Mutating an antibody against an archaeal DUF424 protein

The target, a DUF424 domain-containing protein from Archaea: MSWFFIKLHTSPNGVVLAVCDAELLGKTIEAEDGLKLEVSEKFYGGEKVDEEELIRLLSEASFSNLLGEKAVKIAIDNGFAHPNSVISFGGVPHLIIMHL

The starting antibody Fv, heavy chain (HC) and light chain (LC): VH: EVQLQQSGAELVRPGASVKLSCTASGFTITEAAIHWVKQRPEQGLEWIGRIVPSSGNTRYAPKFQDKATITADTSSNTAYLQLSSLTSEDTAVYYCTRSGGLPPGDLDYWGQGTTLTVSS VL: DIQMTQTTSSLSASLGDRVTISCRASQDIRLNLNWYQQKPDGTVKLLIYYALILESGVPSRFSGSGSGTDYSLTISNLEQEDIATYFCQQGYSSRITFGGGTKLEIK

The HC loops meet the target around Asp33 to Glu38, Leu67 and Phe89, while the LC covers strand residues including Val16, Phe63 and Ile96. Both chains reach helical Phe43. Numbering is sequential along each chain. Antibody residues carry HC or LC; all others are the target's. Every structure and binding effect here is computed, and only experiments could confirm them. Each round modifies the reference, the best design so far.

Round 1. HC Ser99, in CDR-H3, has no steady target contact. What happens on changing serine 99 to phenylalanine? Prediction: The effect is strongly negative. The ring reaches Leu35, but the antibody shifts and HC Asn57 stops packing against Asp33. There is probably too little room for it.

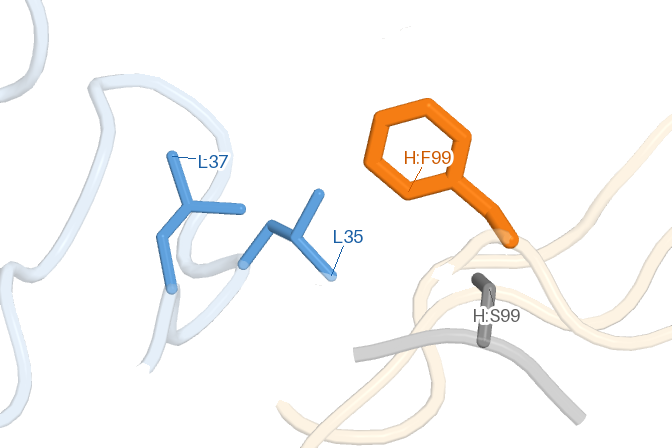
HC serine 99 to phenylalanine near Leu35 and Leu37, with the old side chain gray, the new one orange and target residues blue. Only one of the repeated predictions is pictured each time, with dashes for its possible hydrogen bonds; the description keeps to bonds found in a majority of the models.

Round 2. HC Pro104, in CDR-H3, grazes Leu37 and Phe89. How does proline 104 to asparagine fare? Prediction: It is harmful. Asparagine finds no steady partner, and HC Leu102 loses Leu37, Phe89 and its backbone hydrogen bond to Glu38. A short polar side chain likely supports the loop poorly against this hydrophobic surface.

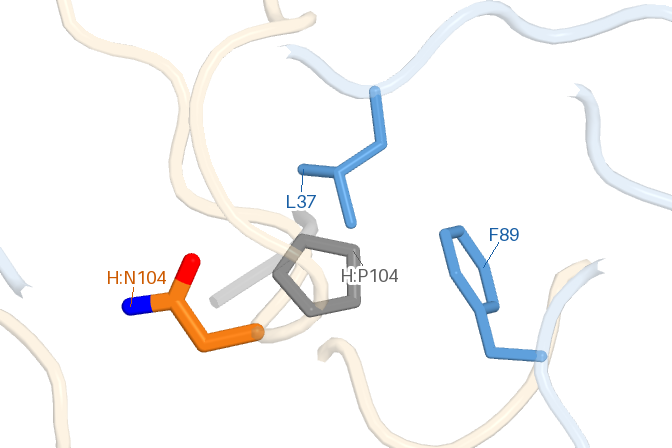
HC proline 104 to asparagine, with Leu37 and Phe89.

Round 3. HC Thr28, in CDR-H1, has no steady contact, while HC Gly100, in CDR-H3, hydrogen-bonds backbone to backbone with Glu38. What about threonine 28 to serine with glycine 100 to leucine? Prediction: The combined effect is negative. HC Ser28 stays clear of the target, and HC Leu100 only brushes Glu38. The lost hydrogen bond is a plausible cause, though neither mutation is tested alone.

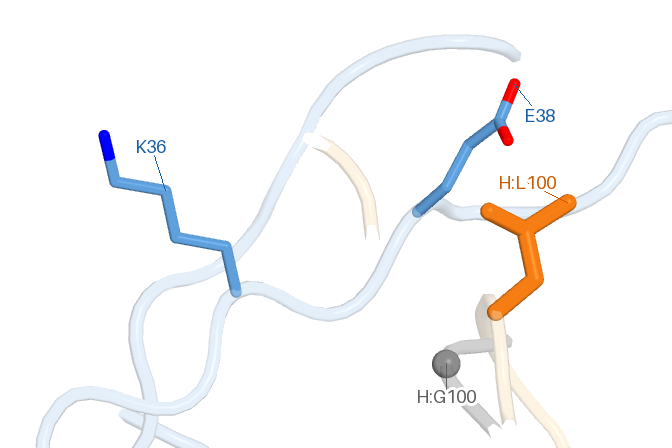
HC glycine 100 to leucine, with Lys36 and Glu38.

Round 4. HC Arg59, in CDR-H2, forms a salt bridge with Asp33. What follows from arginine 59 to leucine? Prediction: The mutation is harmless, but brings no clear gain, so the reference stays. Leucine makes no steady contact. The bridge may be dispensable because HC Arg50 also pairs with Asp33.

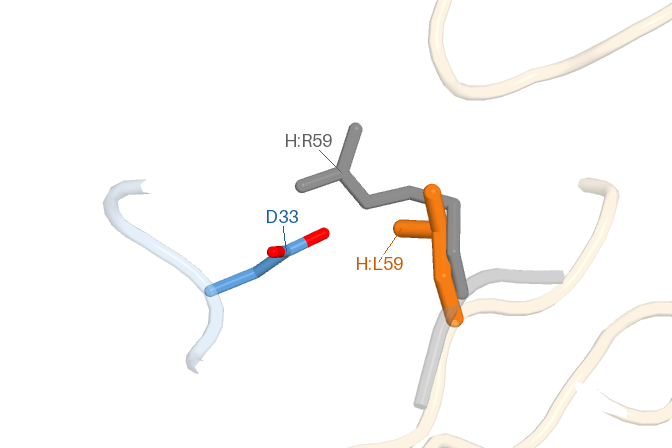
HC arginine 59 to leucine, with Asp33.

Round 5. HC Pro104 skims Leu37 and Phe89, and LC Leu31, in CDR-L1, rests on Phe63. What does proline 104 to leucine do alongside leucine 31 to valine? Prediction: Together they are harmful. HC Leu104 settles against Leu37 and Phe89, but LC Val31 only grazes Phe63, Ile96 and Met98, and LC Tyr50 loses Val16. Looser LC packing may outweigh the HC gain.

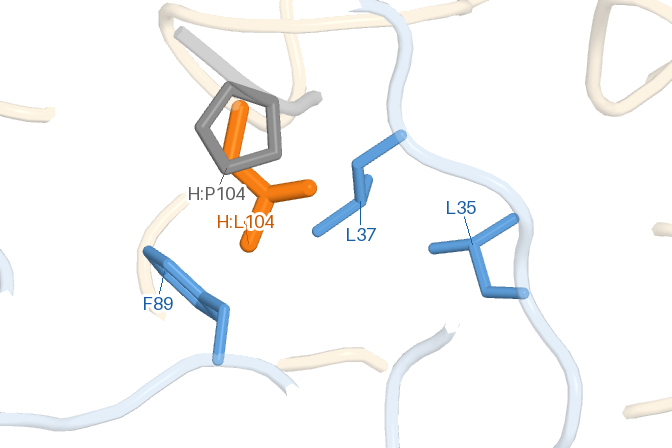
HC proline 104 to leucine, with Leu35, Leu37 and Phe89.

Round 6. LC Leu52, in CDR-L2, lies against Val16 and Phe63. What is the effect of leucine 52 to glycine? Prediction: It is negative. Glycine just brushes Ser11, and LC Ser65 loses Asn13. Despite new contacts elsewhere, uncovering the two hydrophobic residues is probably costly.

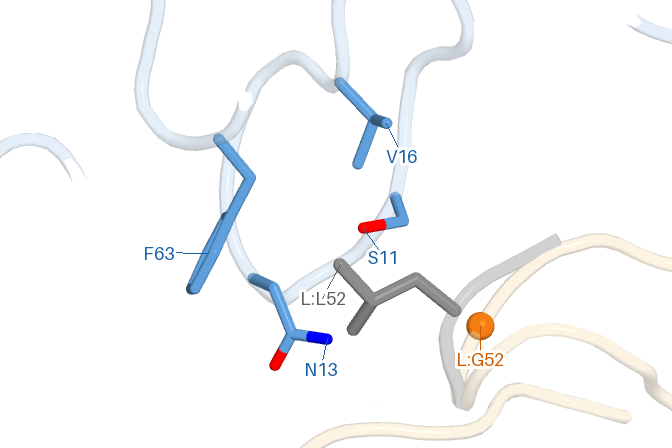
LC leucine 52 to glycine, with Ser11, Asn13, Val16 and Phe63.

Round 7. At that same contact with Val16 and Phe63, how does LC leucine 52 to phenylalanine compare? Prediction: This is harmful too. The ring keeps both partners and adds Ser11, so contacts do not explain the loss. Leucine's size and shape may simply fit better.

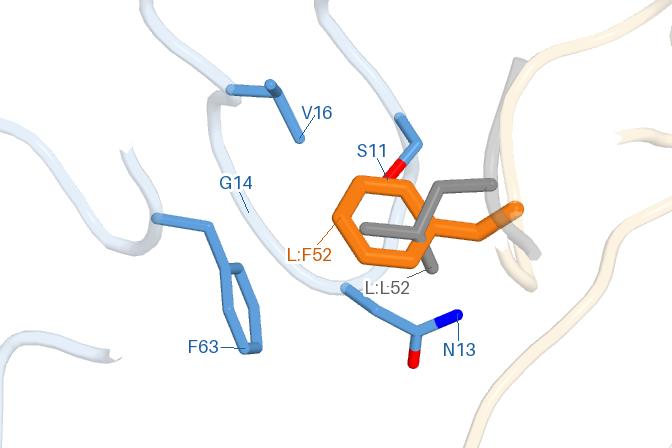
LC leucine 52 to phenylalanine, with Ser11, Asn13, Val16 and Phe63.

Round 8. HC Gly101, in CDR-H3, lightly touches Leu37 and Glu38. What comes of glycine 101 to proline? Prediction: The effect is negative, although proline packs against Glu38 and Ser40. Its ring may restrict a backbone that needs glycine's freedom.

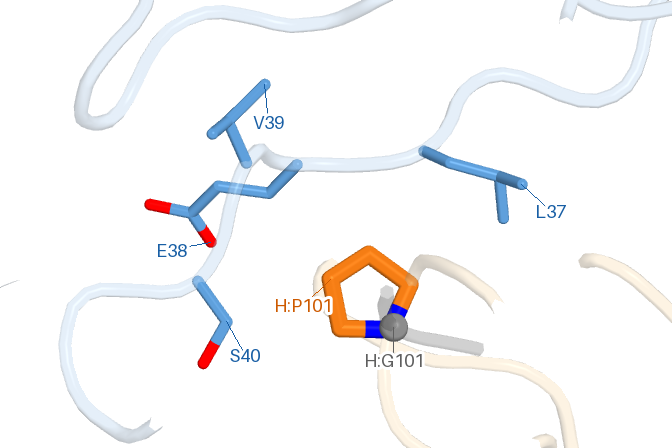
HC glycine 101 to proline, with Leu37, Glu38, Val39 and Ser40.

Round 9. LC Leu31 sits on Phe63, and LC Glu55, in CDR-L2, forms a salt bridge with Lys42. What about leucine 31 to tryptophan with glutamate 55 to glutamine? Prediction: The pair is harmful, leaving the starting design as the reference. Tryptophan covers Phe63, Ile96 and Met98, but neutral glutamine hardly meets Lys42, and LC Ser65 loses Asn13. The missing charge pair, the added bulk or both could be responsible.

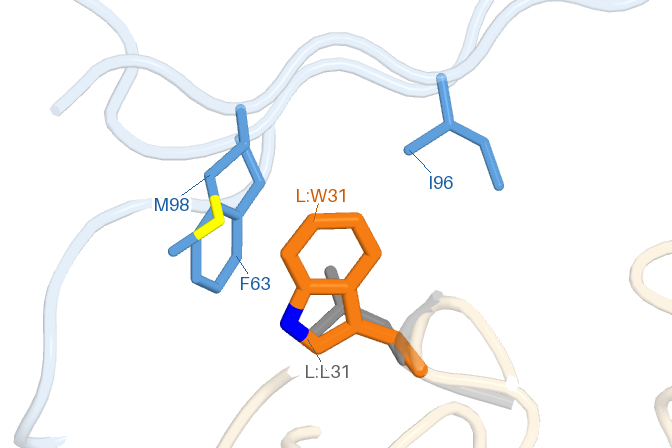
LC leucine 31 to tryptophan, with Phe63, Ile96 and Met98.

Round 10. HC Leu102, in CDR-H3, contacts Leu37, Leu67 and Phe89 and bonds to Glu38's backbone. LC Arg30, in CDR-L1, lies on Ile96 and hydrogen-bonds to its backbone. How do leucine 102 to phenylalanine and arginine 30 to leucine fare? Prediction: The effect is positive, and both enter the reference. HC Phe102 keeps the hydrophobic partners and adds Val39 and Tyr44, while LC Leu30 rests on Met98. Fuller nonpolar packing likely outweighs the two lost hydrogen bonds, but the credit cannot be divided.

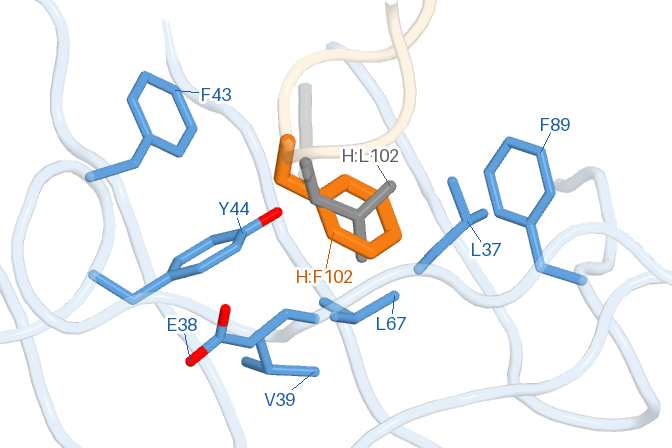
HC leucine 102 to phenylalanine, with Leu37, Val39, Tyr44, Leu67 and Phe89.

Round 11. HC Pro104 now grazes only Phe89. What does proline 104 to lysine do? Prediction: It is helpful and is carried forward. Lysine packs against Phe89, HC Gly100 and HC Phe102 regain backbone bonds to Glu38, and CDR-H2 trades two hydrogen bonds for contact with Lys36. Lysine's long hydrocarbon stem probably suits this surface, while its charged tip can stay in water.

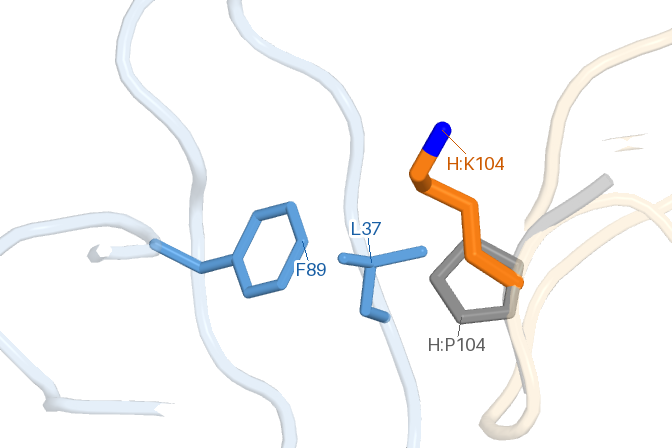
HC proline 104 to lysine, with Leu37 and Phe89.

Round 12. LC Tyr50, in CDR-L2, touches Val16, Phe43 and Asn65, hydrogen-bonding to the last. What follows from tyrosine 50 to phenylalanine? Prediction: The effect is strongly positive, making this the reference. The ring now meets Val16, Asn65 and Ile96, and LC Leu52 gains Asn13. In these largely nonpolar surroundings, burying the hydroxyl may have cost more than its hydrogen bond returned.

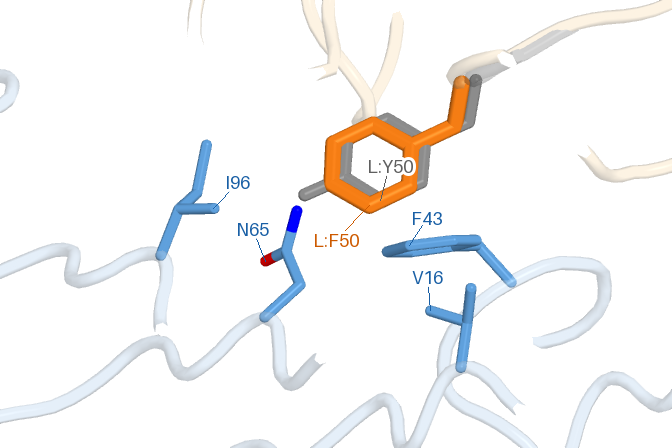
LC tyrosine 50 to phenylalanine, with Val16, Phe43, Asn65 and Ile96.

Round 13. HC Phe102 bonds to Glu38's backbone and nestles among Leu37, Val39, Tyr44, Leu67, Phe89 and His94. What about phenylalanine 102 to tyrosine? Prediction: It is very harmful. Tyrosine hydrogen-bonds to His94 but loses Val39 and Tyr44. HC Gly100 also lets go of Glu38, and HC Lys104 of Leu35 and Leu37. The hydroxyl probably displaces the ring and its loop.

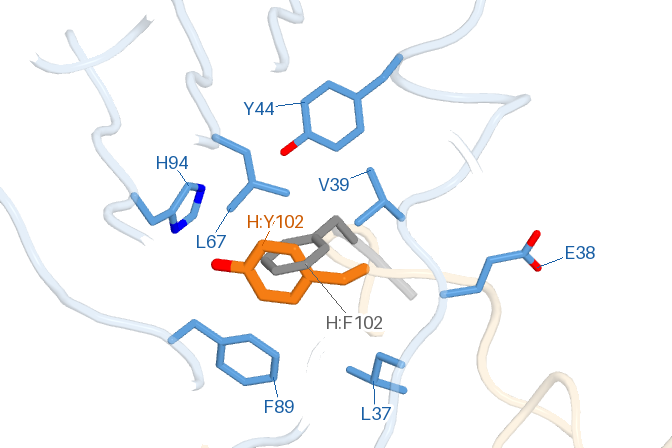
HC phenylalanine 102 to tyrosine, with Val39, Tyr44, Phe89 and His94.

Round 14. HC Gly101 still skims Leu37 and Glu38. How does glycine 101 to proline fare in the current reference? Prediction: Again the effect is negative. Proline meets Glu38 and Ser40, but HC Gly100 loses its Glu38 bond, HC Phe102 loses Val39 and HC Lys104 loses Leu35. This is consistent with a loop that resists stiffening here.

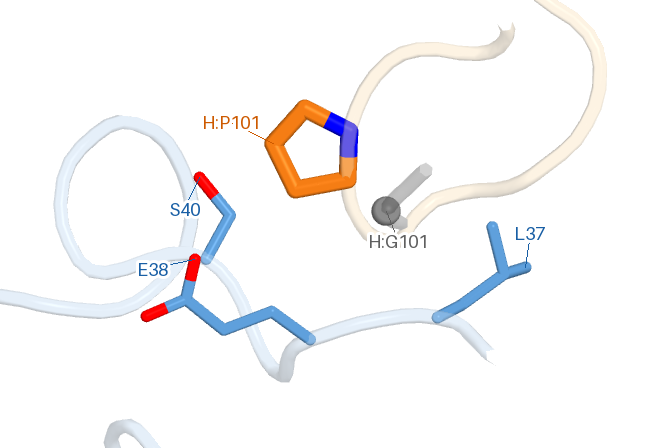
HC glycine 101 to proline, with Leu37, Glu38 and Ser40.

Round 15. HC Ser54, in CDR-H2, brushes Lys36, while HC Lys104 lies across Leu35, Leu37 and Phe89. What does serine 54 to valine do with lysine 104 to serine? Prediction: The effect is strongly negative, and neither is kept. Valine packs against Lys36, but HC Ser104 has no steady contact. Losing lysine's reach is the likelier cause, though the pair is not separated.

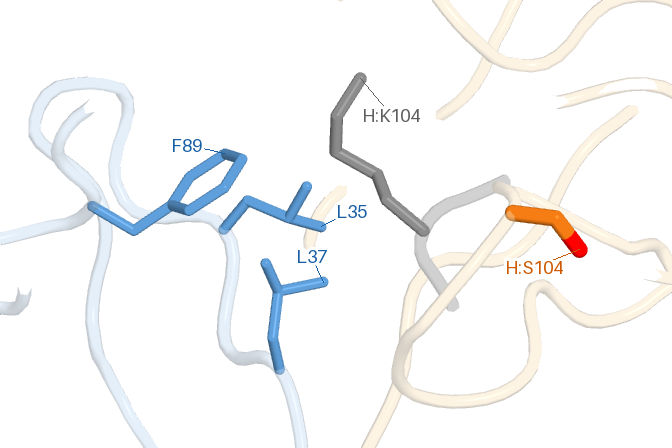
HC lysine 104 to serine, with Leu35, Leu37 and Phe89.

The best design comes from round 12 and is predicted to bind far better than the start. It carries HC Phe102, HC Lys104, LC Leu30 and LC Phe50.

Final sequences: VH: EVQLQQSGAELVRPGASVKLSCTASGFTITEAAIHWVKQRPEQGLEWIGRIVPSSGNTRYAPKFQDKATITADTSSNTAYLQLSSLTSEDTAVYYCTRSGGFPKGDLDYWGQGTTLTVSS VL: DIQMTQTTSSLSASLGDRVTISCRASQDILLNLNWYQQKPDGTVKLLIYFALILESGVPSRFSGSGSGTDYSLTISNLEQEDIATYFCQQGYSSRITFGGGTKLEIK

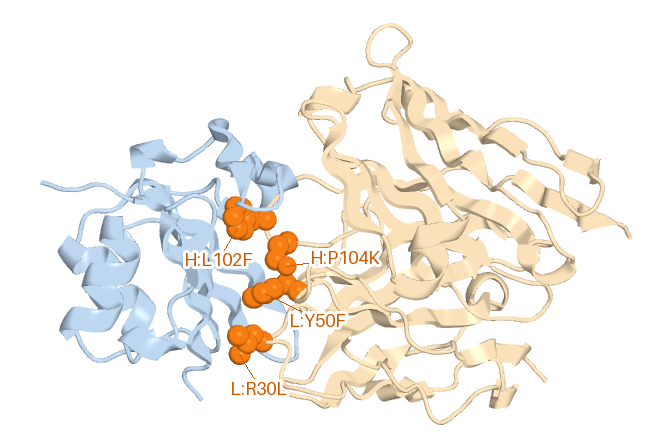
The final complex, with the target pale blue, the antibody pale orange and side chains that differ from the start as orange spheres.

For this target, the predictions favor well-fitted nonpolar side chains: phenylalanine at HC 102 in the pocket around Leu37, Leu67 and Phe89, phenylalanine at LC 50 over Val16 and Ile96, and leucine at LC 52 beside Phe63. Lysine's long side chain suits HC 104. Leucines at LC 30 and 31 complete the packing, though these positions are only tested in paired mutations. The modelled interface also retains HC Gly100 and HC Gly101 along Glu38, and salt bridges from HC Arg50 to Asp33 and LC Glu55 to Lys42.

The predictions disfavor bulk at HC 99, proline at HC 101, short polar residues at HC 104, glycine or phenylalanine at LC 52, and a hydroxyl on either key ring, even when it makes a hydrogen bond.